# Designing a minibinder for the protease Prp

The surface that this binder covered on Prp, the ribosomal processing cysteine protease of Bacillota, consisted of a helix and the strands and loops beside it. Small and hydrophobic side chains lined the middle, and charged ones lay around the rim. The 73-residue starting design met this surface with two helices and the loop between them.

Target sequence: MIKVSVSYRGSSILHLSITGHAMSAKRGQDLVCASVSSIATGALNALDRMVSKACDLTLVKGEDALIEIKVLENGNHDVQIILQTVLAQLETIENQYSKYIHIAKQEV

Starting binder: SRSRVARLVIEEARRQVEEARKTGKPNRLMLMFLRNILEMQLADLERNGGSPEDKEAIEEAKEAIREIEEALS

Structure prediction before any mutation:
Amino acid sequence: MIKVSVSYRGSSILHLSITGHAMSAKRGQDLVCASVSSIATGALNALDRMVSKACDLTLVKGEDALIEIKVLENGNHDVQIILQTVLAQLETIENQYSKYIHIAKQEV
Amino acid sequence: SRSRVARLVIEEARRQVEEARKTGKPNRLMLMFLRNILEMQLADLERNGGSPEDKEAIEEAKEAIREIEEALS
């Protein structure tokens, strides 16, 4: 299952991470993996090319590799547009494939 | 530089391959996830990159993909 964690302050995303734990061979997992990796690649590239100093882009150590995006410039509108778009894309996938992806949201 | 994202992913891919070797239990979902990202980054670097840094990242990405595929095989 792919897990997405989103941390908010008000309407602003401050942190987004994507992690995964392997499930038994299931057809939908490969589809979700390909879709999420495409969205994540576009997000990382967009953030790096357009707002490179506004976010910290890291990969966290562990058996479950994850992409971590930490917002550094609170109030950066371009960062919020990119991250809200990424979240909308991930939610679109979750709506159809909730067995293979889950989005957890929390206020901080 | 077009290679910064690729380098972050290469580092994680190699760490995951090494973990799989040590434990004998590859995280197949995450290895496939990282391979997909690396393949997309490689295509971008080959089409749009041109710096020596980008060319070096191309070779490192190819090697990391091969290592992932060995771990998945």
């Amino acid at each position: 299952m792919i897990k997405v964690s989103v941390s908010y302050r008000g309407s602003s995303i401050l942190h987004l991470s994507i992690t995964g734990h392997a499930m038994s061979a299931k057809r939908g997992q490969d589809l979700v993996c390909a879709s999420v990796s495409s969205i994540a690649t576009g997000a990382l590239n967009a953030l790096d090319r357009m707002v490179s100093k506004a976010c910290d882009l890291t990969l966290v150590k562990g058996e479950d590799a994850l992409i971590e995006i930490k917002v550094l410039e609170n109030g950066n509108h371009d960062v919020q547009i990119i991250l809200q778009t990424v979240l909308a894309q991930l939610e679109t996938i979750e709506n159809q494939y909730s067995k293979y992806i889950h989005i957890a949201k929390q206020e901080v | 530089s077009r290679s910064r994202v690729a380098r972050l992913v290469i580092e994680e891919a190699r760490r995951q391959v090494e973990e799989a070797r040590k434990t004998g239990k590859p995280n197949r979902l995450m290895l496939m996830f990282l391979r997909n990202i690396l393949e997309m980054q490689l295509a971008d670097l080959e089409r749009n990159g041109g710096s020596p840094e980008d060319k070096e990242a191309i070779e490192e990405a190819k090697e990391a993909i091969r290592e992932i595929e060995e771990a998945l095989s």

All structures and binding outcomes here came from a model's predictions and were never measured. Each mutant was compared with the baseline, the best design up to that point.

## The two helices and their partners

The first change was L8M, in the binder's first helix, where leucine rested against target L57. Predicted binding improved, and the mutant became the baseline. Methionine kept that contact and also reached target L59, so its longer, flexible side chain probably fitted this hydrophobic patch better.

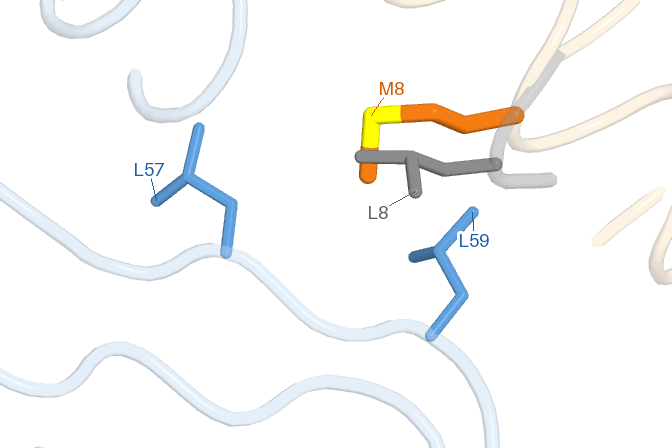
L8M beside target L57 and L59, with the old side chain in gray, the new one in orange and target residues in blue. The close-ups each come from a single predicted structure, whose polar contacts are dashed; the discussion ignores those that don't recur across predictions.

In the second helix, L29S replaced a leucine nestled among target I2, G20, H21, Q29 and C33. The change reduced predicted binding. Serine touched only H21, and was likely too small and polar to fill the site.

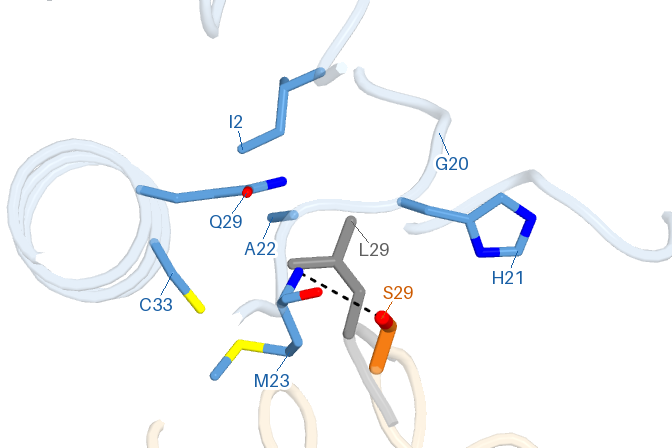
L29S among target I2, G20, H21, Q29 and C33.

Farther along that helix, D44E lengthened an aspartate that formed a salt bridge with target R49. Predicted binding was reduced. Glutamate still made the bridge, but binder Q41 lost its packing against target T41. The extra methylene may have disturbed the local fit even though the charge was preserved.

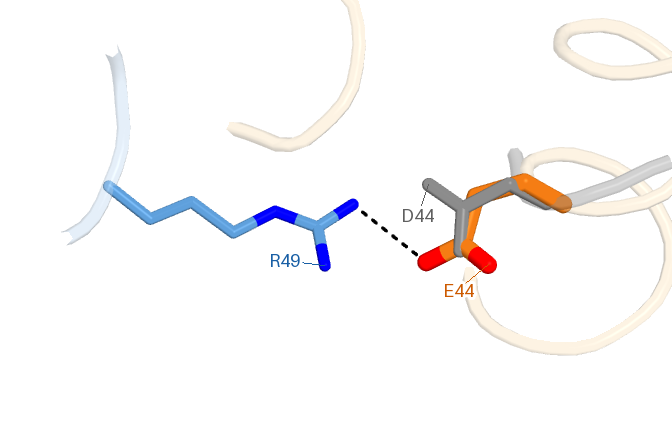
D44E next to target R49.

V5H put histidine in place of a first-helix valine that lay against target L44 and D48. Predicted binding was essentially unchanged, and valine was kept. Histidine found no steady partner, and the binder shifted: its R4 lost a salt bridge with target D48, while its R28 gained one with target D30. Gains and losses may have roughly cancelled.

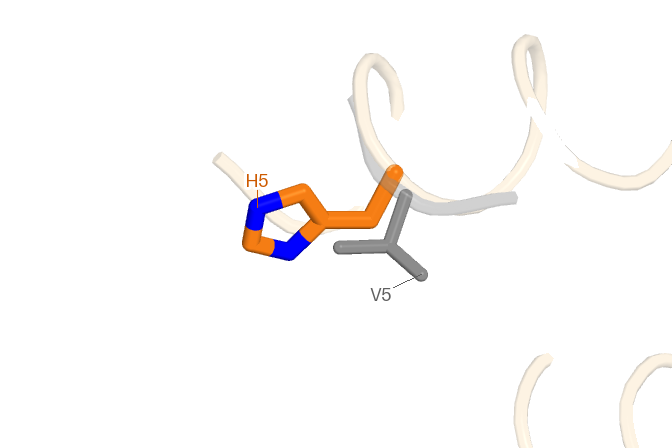
V5H, with the old binder laid onto the new pose and no target residue near enough to draw.

L29Y brought an aromatic ring to the site where leucine contacted target I2, G20, H21, Q29 and C33. This mutant had reduced predicted binding. Tyrosine traded H21 and Q29 for target M23 and L66, and binder F33 lost contact with target C33 and A40. Taken with the serine result, this suggested a site suited to a medium-sized hydrophobic residue.

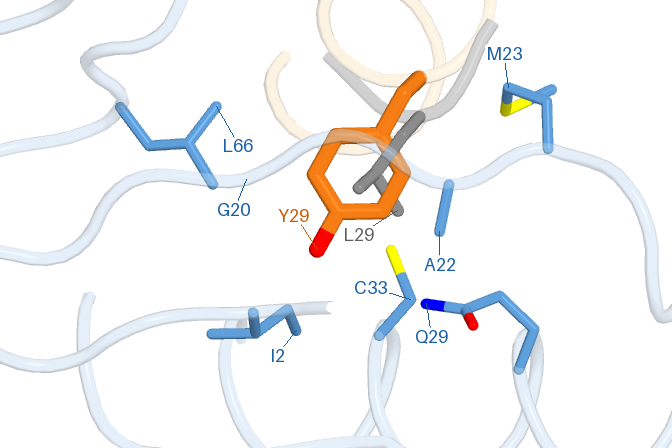
L29Y among target I2, G20, M23, C33 and L66.

V9I added a methyl group to a first-helix valine that touched target L59. Predicted binding was reduced. Although larger, isoleucine only grazed L59, so its shape may have fitted less well.

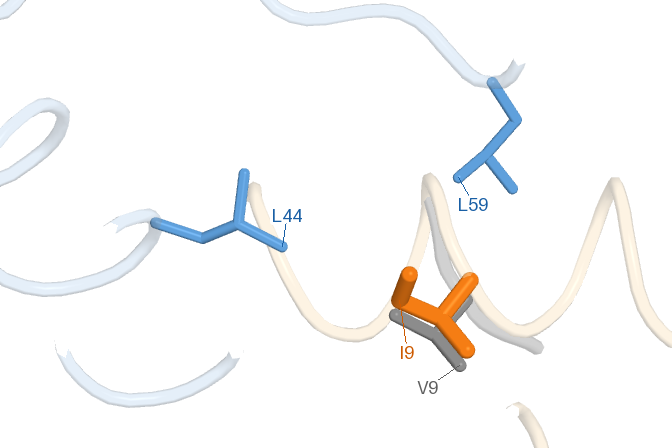
V9I with target L44 and L59.

## The connecting loop and the second helix

N27Y changed an asparagine in the binder's connecting loop that only brushed target A22 and E63. The result was reduced predicted binding. Tyrosine made just a glancing contact with E63, while binder M30 and F33 lost their contacts with target D64 and I67, respectively. The bulky ring may have unsettled the start of the second helix.

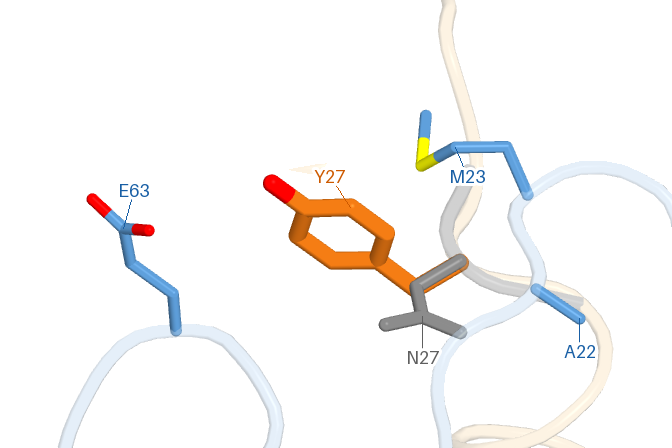
N27Y near target A22, M23 and E63.

Next door, R28D reversed the charge of an arginine that lightly touched target A22. Predicted binding stayed about the same, so arginine remained in the baseline. Aspartate formed a salt bridge with target K26, apparently with little net benefit, as is common for charge pairs that compete with water.

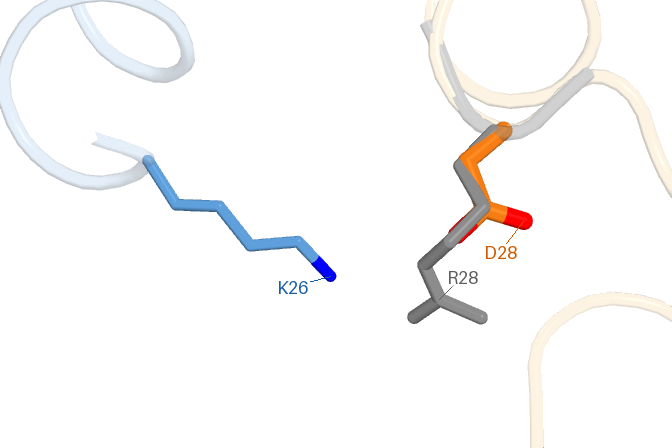
R28D beside target K26.

D44W exchanged the aspartate paired with target R49 for a large, neutral side chain. It reduced predicted binding. Tryptophan hardly reached R49, and binder Q41 again lost its packing against target T41. Since glutamate had also fallen short, both charge and short length probably mattered here.

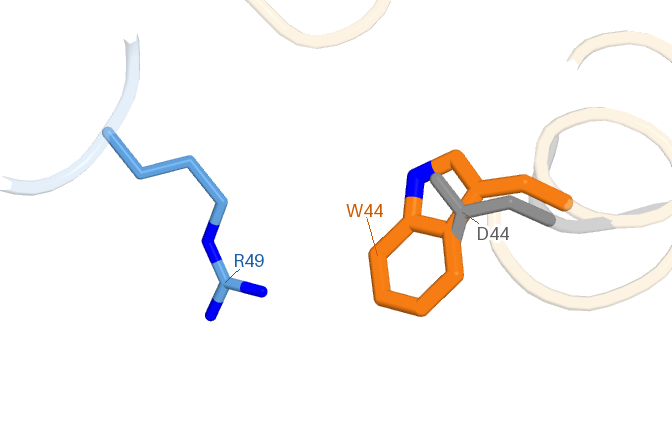
D44W next to target R49.

F33G removed the phenyl ring in the middle of the binder's second helix, which sat among target C33, V36, S37, A40, L66 and I67. Predicted binding was greatly reduced. The binder could no longer be placed with confidence, so new contacts could not be assigned. The ring was probably a central anchor, and glycine may also have destabilized the helix.

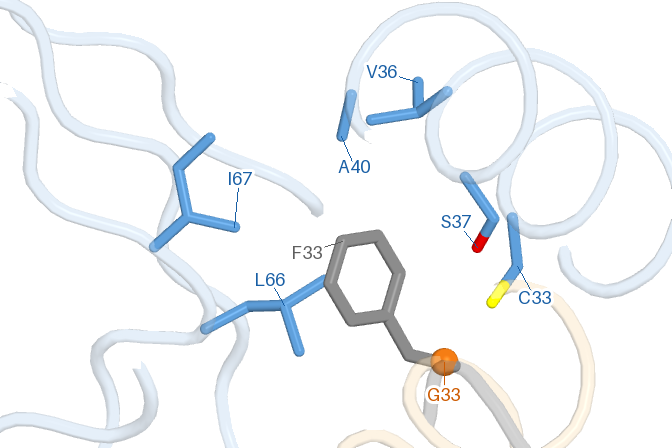
F33G with target C33, V36, S37, A40, L66 and I67.

## The first helix and the target's strand edge

V5K introduced a positive charge where valine contacted target L44 and D48. This left predicted binding about unchanged, and the change was not carried forward. Lysine made no lasting contact, even with the acidic D48. The binder shifted and exchanged the same contacts as with histidine, suggesting that an alternative pose could make up for the loss of valine.

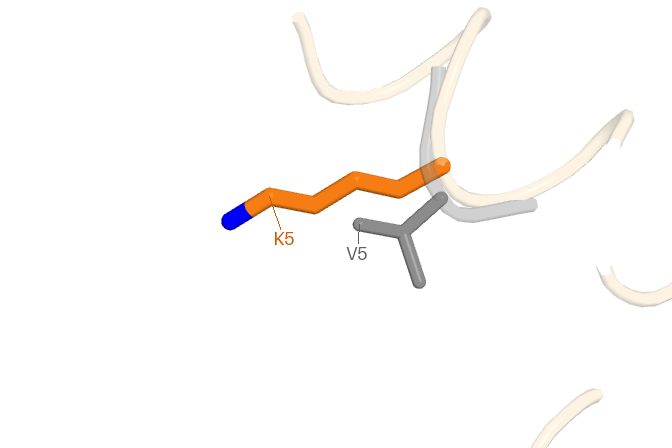
V5K, with the old binder superposed on the new pose and no target residue within drawing range.

E12W replaced a first-helix glutamate that leaned on target L59. Predicted binding improved, and W12 joined M8 in the baseline. Tryptophan kept the L59 contact and extended to target A65 and L66. Its broad ring likely covered these nonpolar residues better than a carboxylate could.

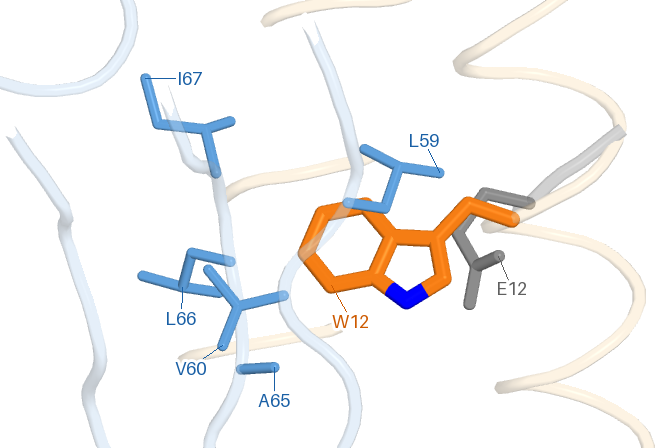
E12W with target L59, V60, A65, L66 and I67.

On the second helix, M30Q altered a methionine lying against target D64 and L66. This mutant showed improved predicted binding and became the baseline. Glutamine still touched L66 and added a hydrogen bond to the backbone of target A65, while binder N27 gained one to target D64. An amide of similar length to methionine seemed to suit the polar groups of this target loop.

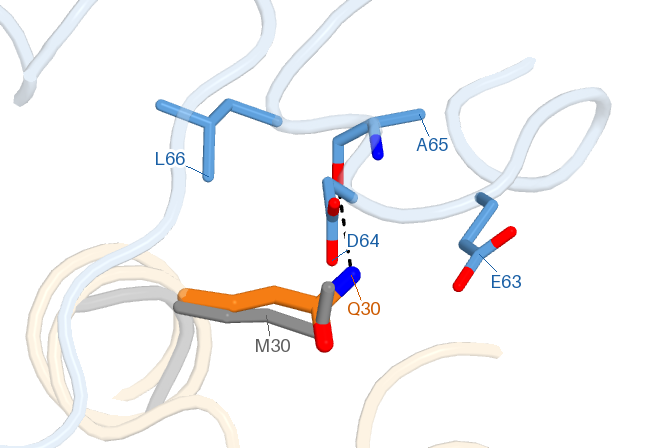
M30Q beside target E63, D64, A65 and L66.

W12E restored the original glutamate where tryptophan now contacted target V60, A65 and L66. Predicted binding was reduced. Glutamate touched target L59 and V60 but missed A65 and L66, supporting the inference that the ring's coverage of those residues was useful.

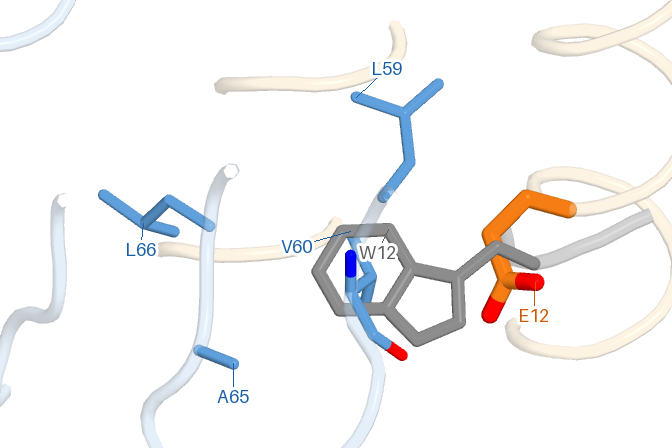
W12E with target L59, V60, A65 and L66.

## The rim of the interface

R28M changed an arginine that, in this baseline, lay along target M23, S24 and A25, formed a salt bridge with D30 and shared a backbone hydrogen bond with A22. The change reduced predicted binding. Methionine kept the backbone bond and the M23 contact but lost the rest, which likely explained the cost. The neutral R28D result had come in an earlier baseline, when arginine had little contact to lose.

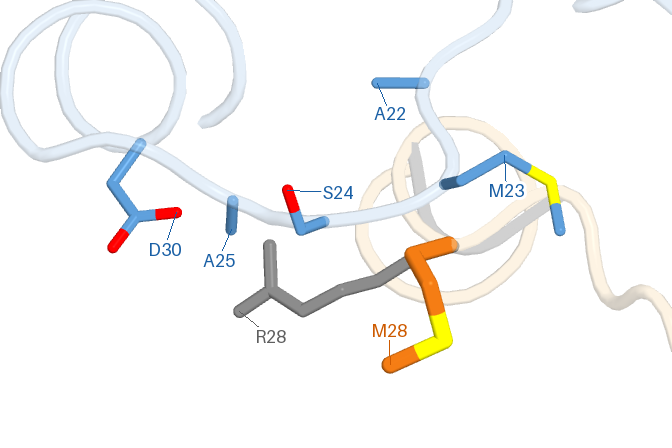
R28M among target A22, M23, S24, A25 and D30.

Near the binder's N terminus, R2Y removed a positive charge that sat close to the likewise positive target R49. Predicted binding was sharply reduced. Tyrosine settled against R49, so the local contacts did not explain the result. Farther away, binder W12 lost target A65 and binder N27 lost its hydrogen bond to target G20, hinting at a wider disturbance.

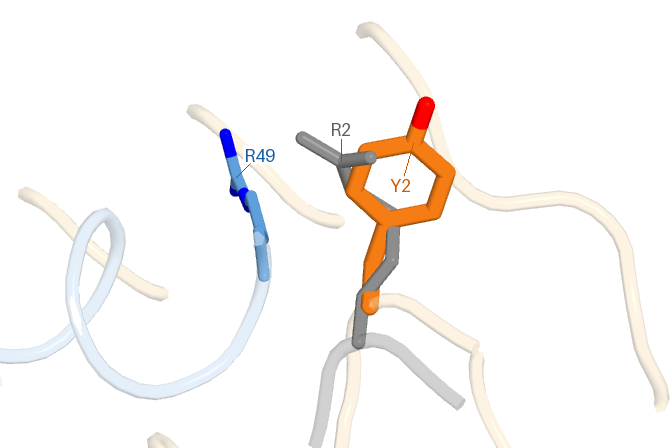
R2Y next to target R49.

N27V replaced the loop asparagine, which by now touched target H21 and hydrogen-bonded to target D64 and the backbone of G20 and A22. A large reduction in predicted binding followed. Valine held no stable contact, and binder R28 lost its backbone bond to A22. As with tyrosine, removing the small amide probably cost the loop its fit.

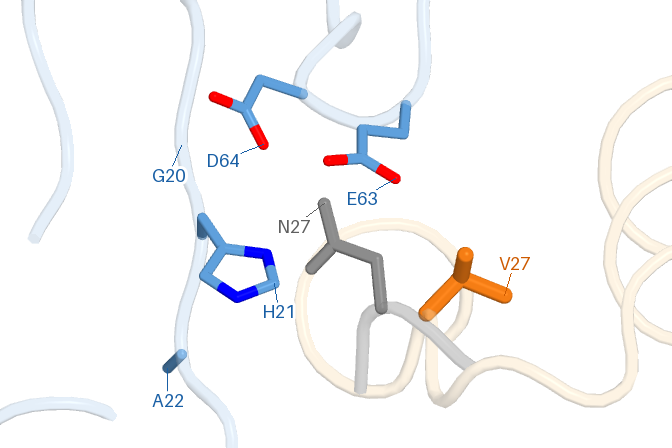
N27V with target G20, H21, A22, E63 and D64.

## The whole interface

The best design carried L8M, E12W and M30Q, and its predicted binding was greatly improved over the start, with a confidently modelled interface.

Final binder: SRSRVARMVIEWARRQVEEARKTGKPNRLQLMFLRNILEMQLADLERNGGSPEDKEAIEEAKEAIREIEEALS

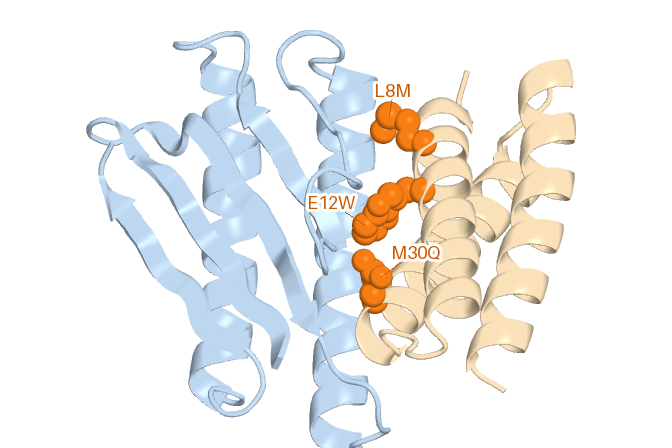
The final complex, with the target in pale blue, the binder in pale orange and the changed side chains as orange spheres.

The predictions favored a hydrophobic center, with binder F33 between the target's helix and strand and a medium-sized L29 beside it. On the first helix, they favored flexible M8, compact V9 and a broad ring at position 12. Around this center they favored precise polar partners: binder N27 and Q30 bonding to the target's loops, R28 pairing with target D30, and a short acid at position 44 facing target R49.

Binder position 5 tolerated histidine and lysine, though with a shifted pose. The predictions argued against stripping the ring from F33, making L29 much smaller or larger, lengthening D44, or replacing N27 or an engaged R28 with a hydrophobic residue. They also preferred R2 to tyrosine, despite its apparently unfavorable charge.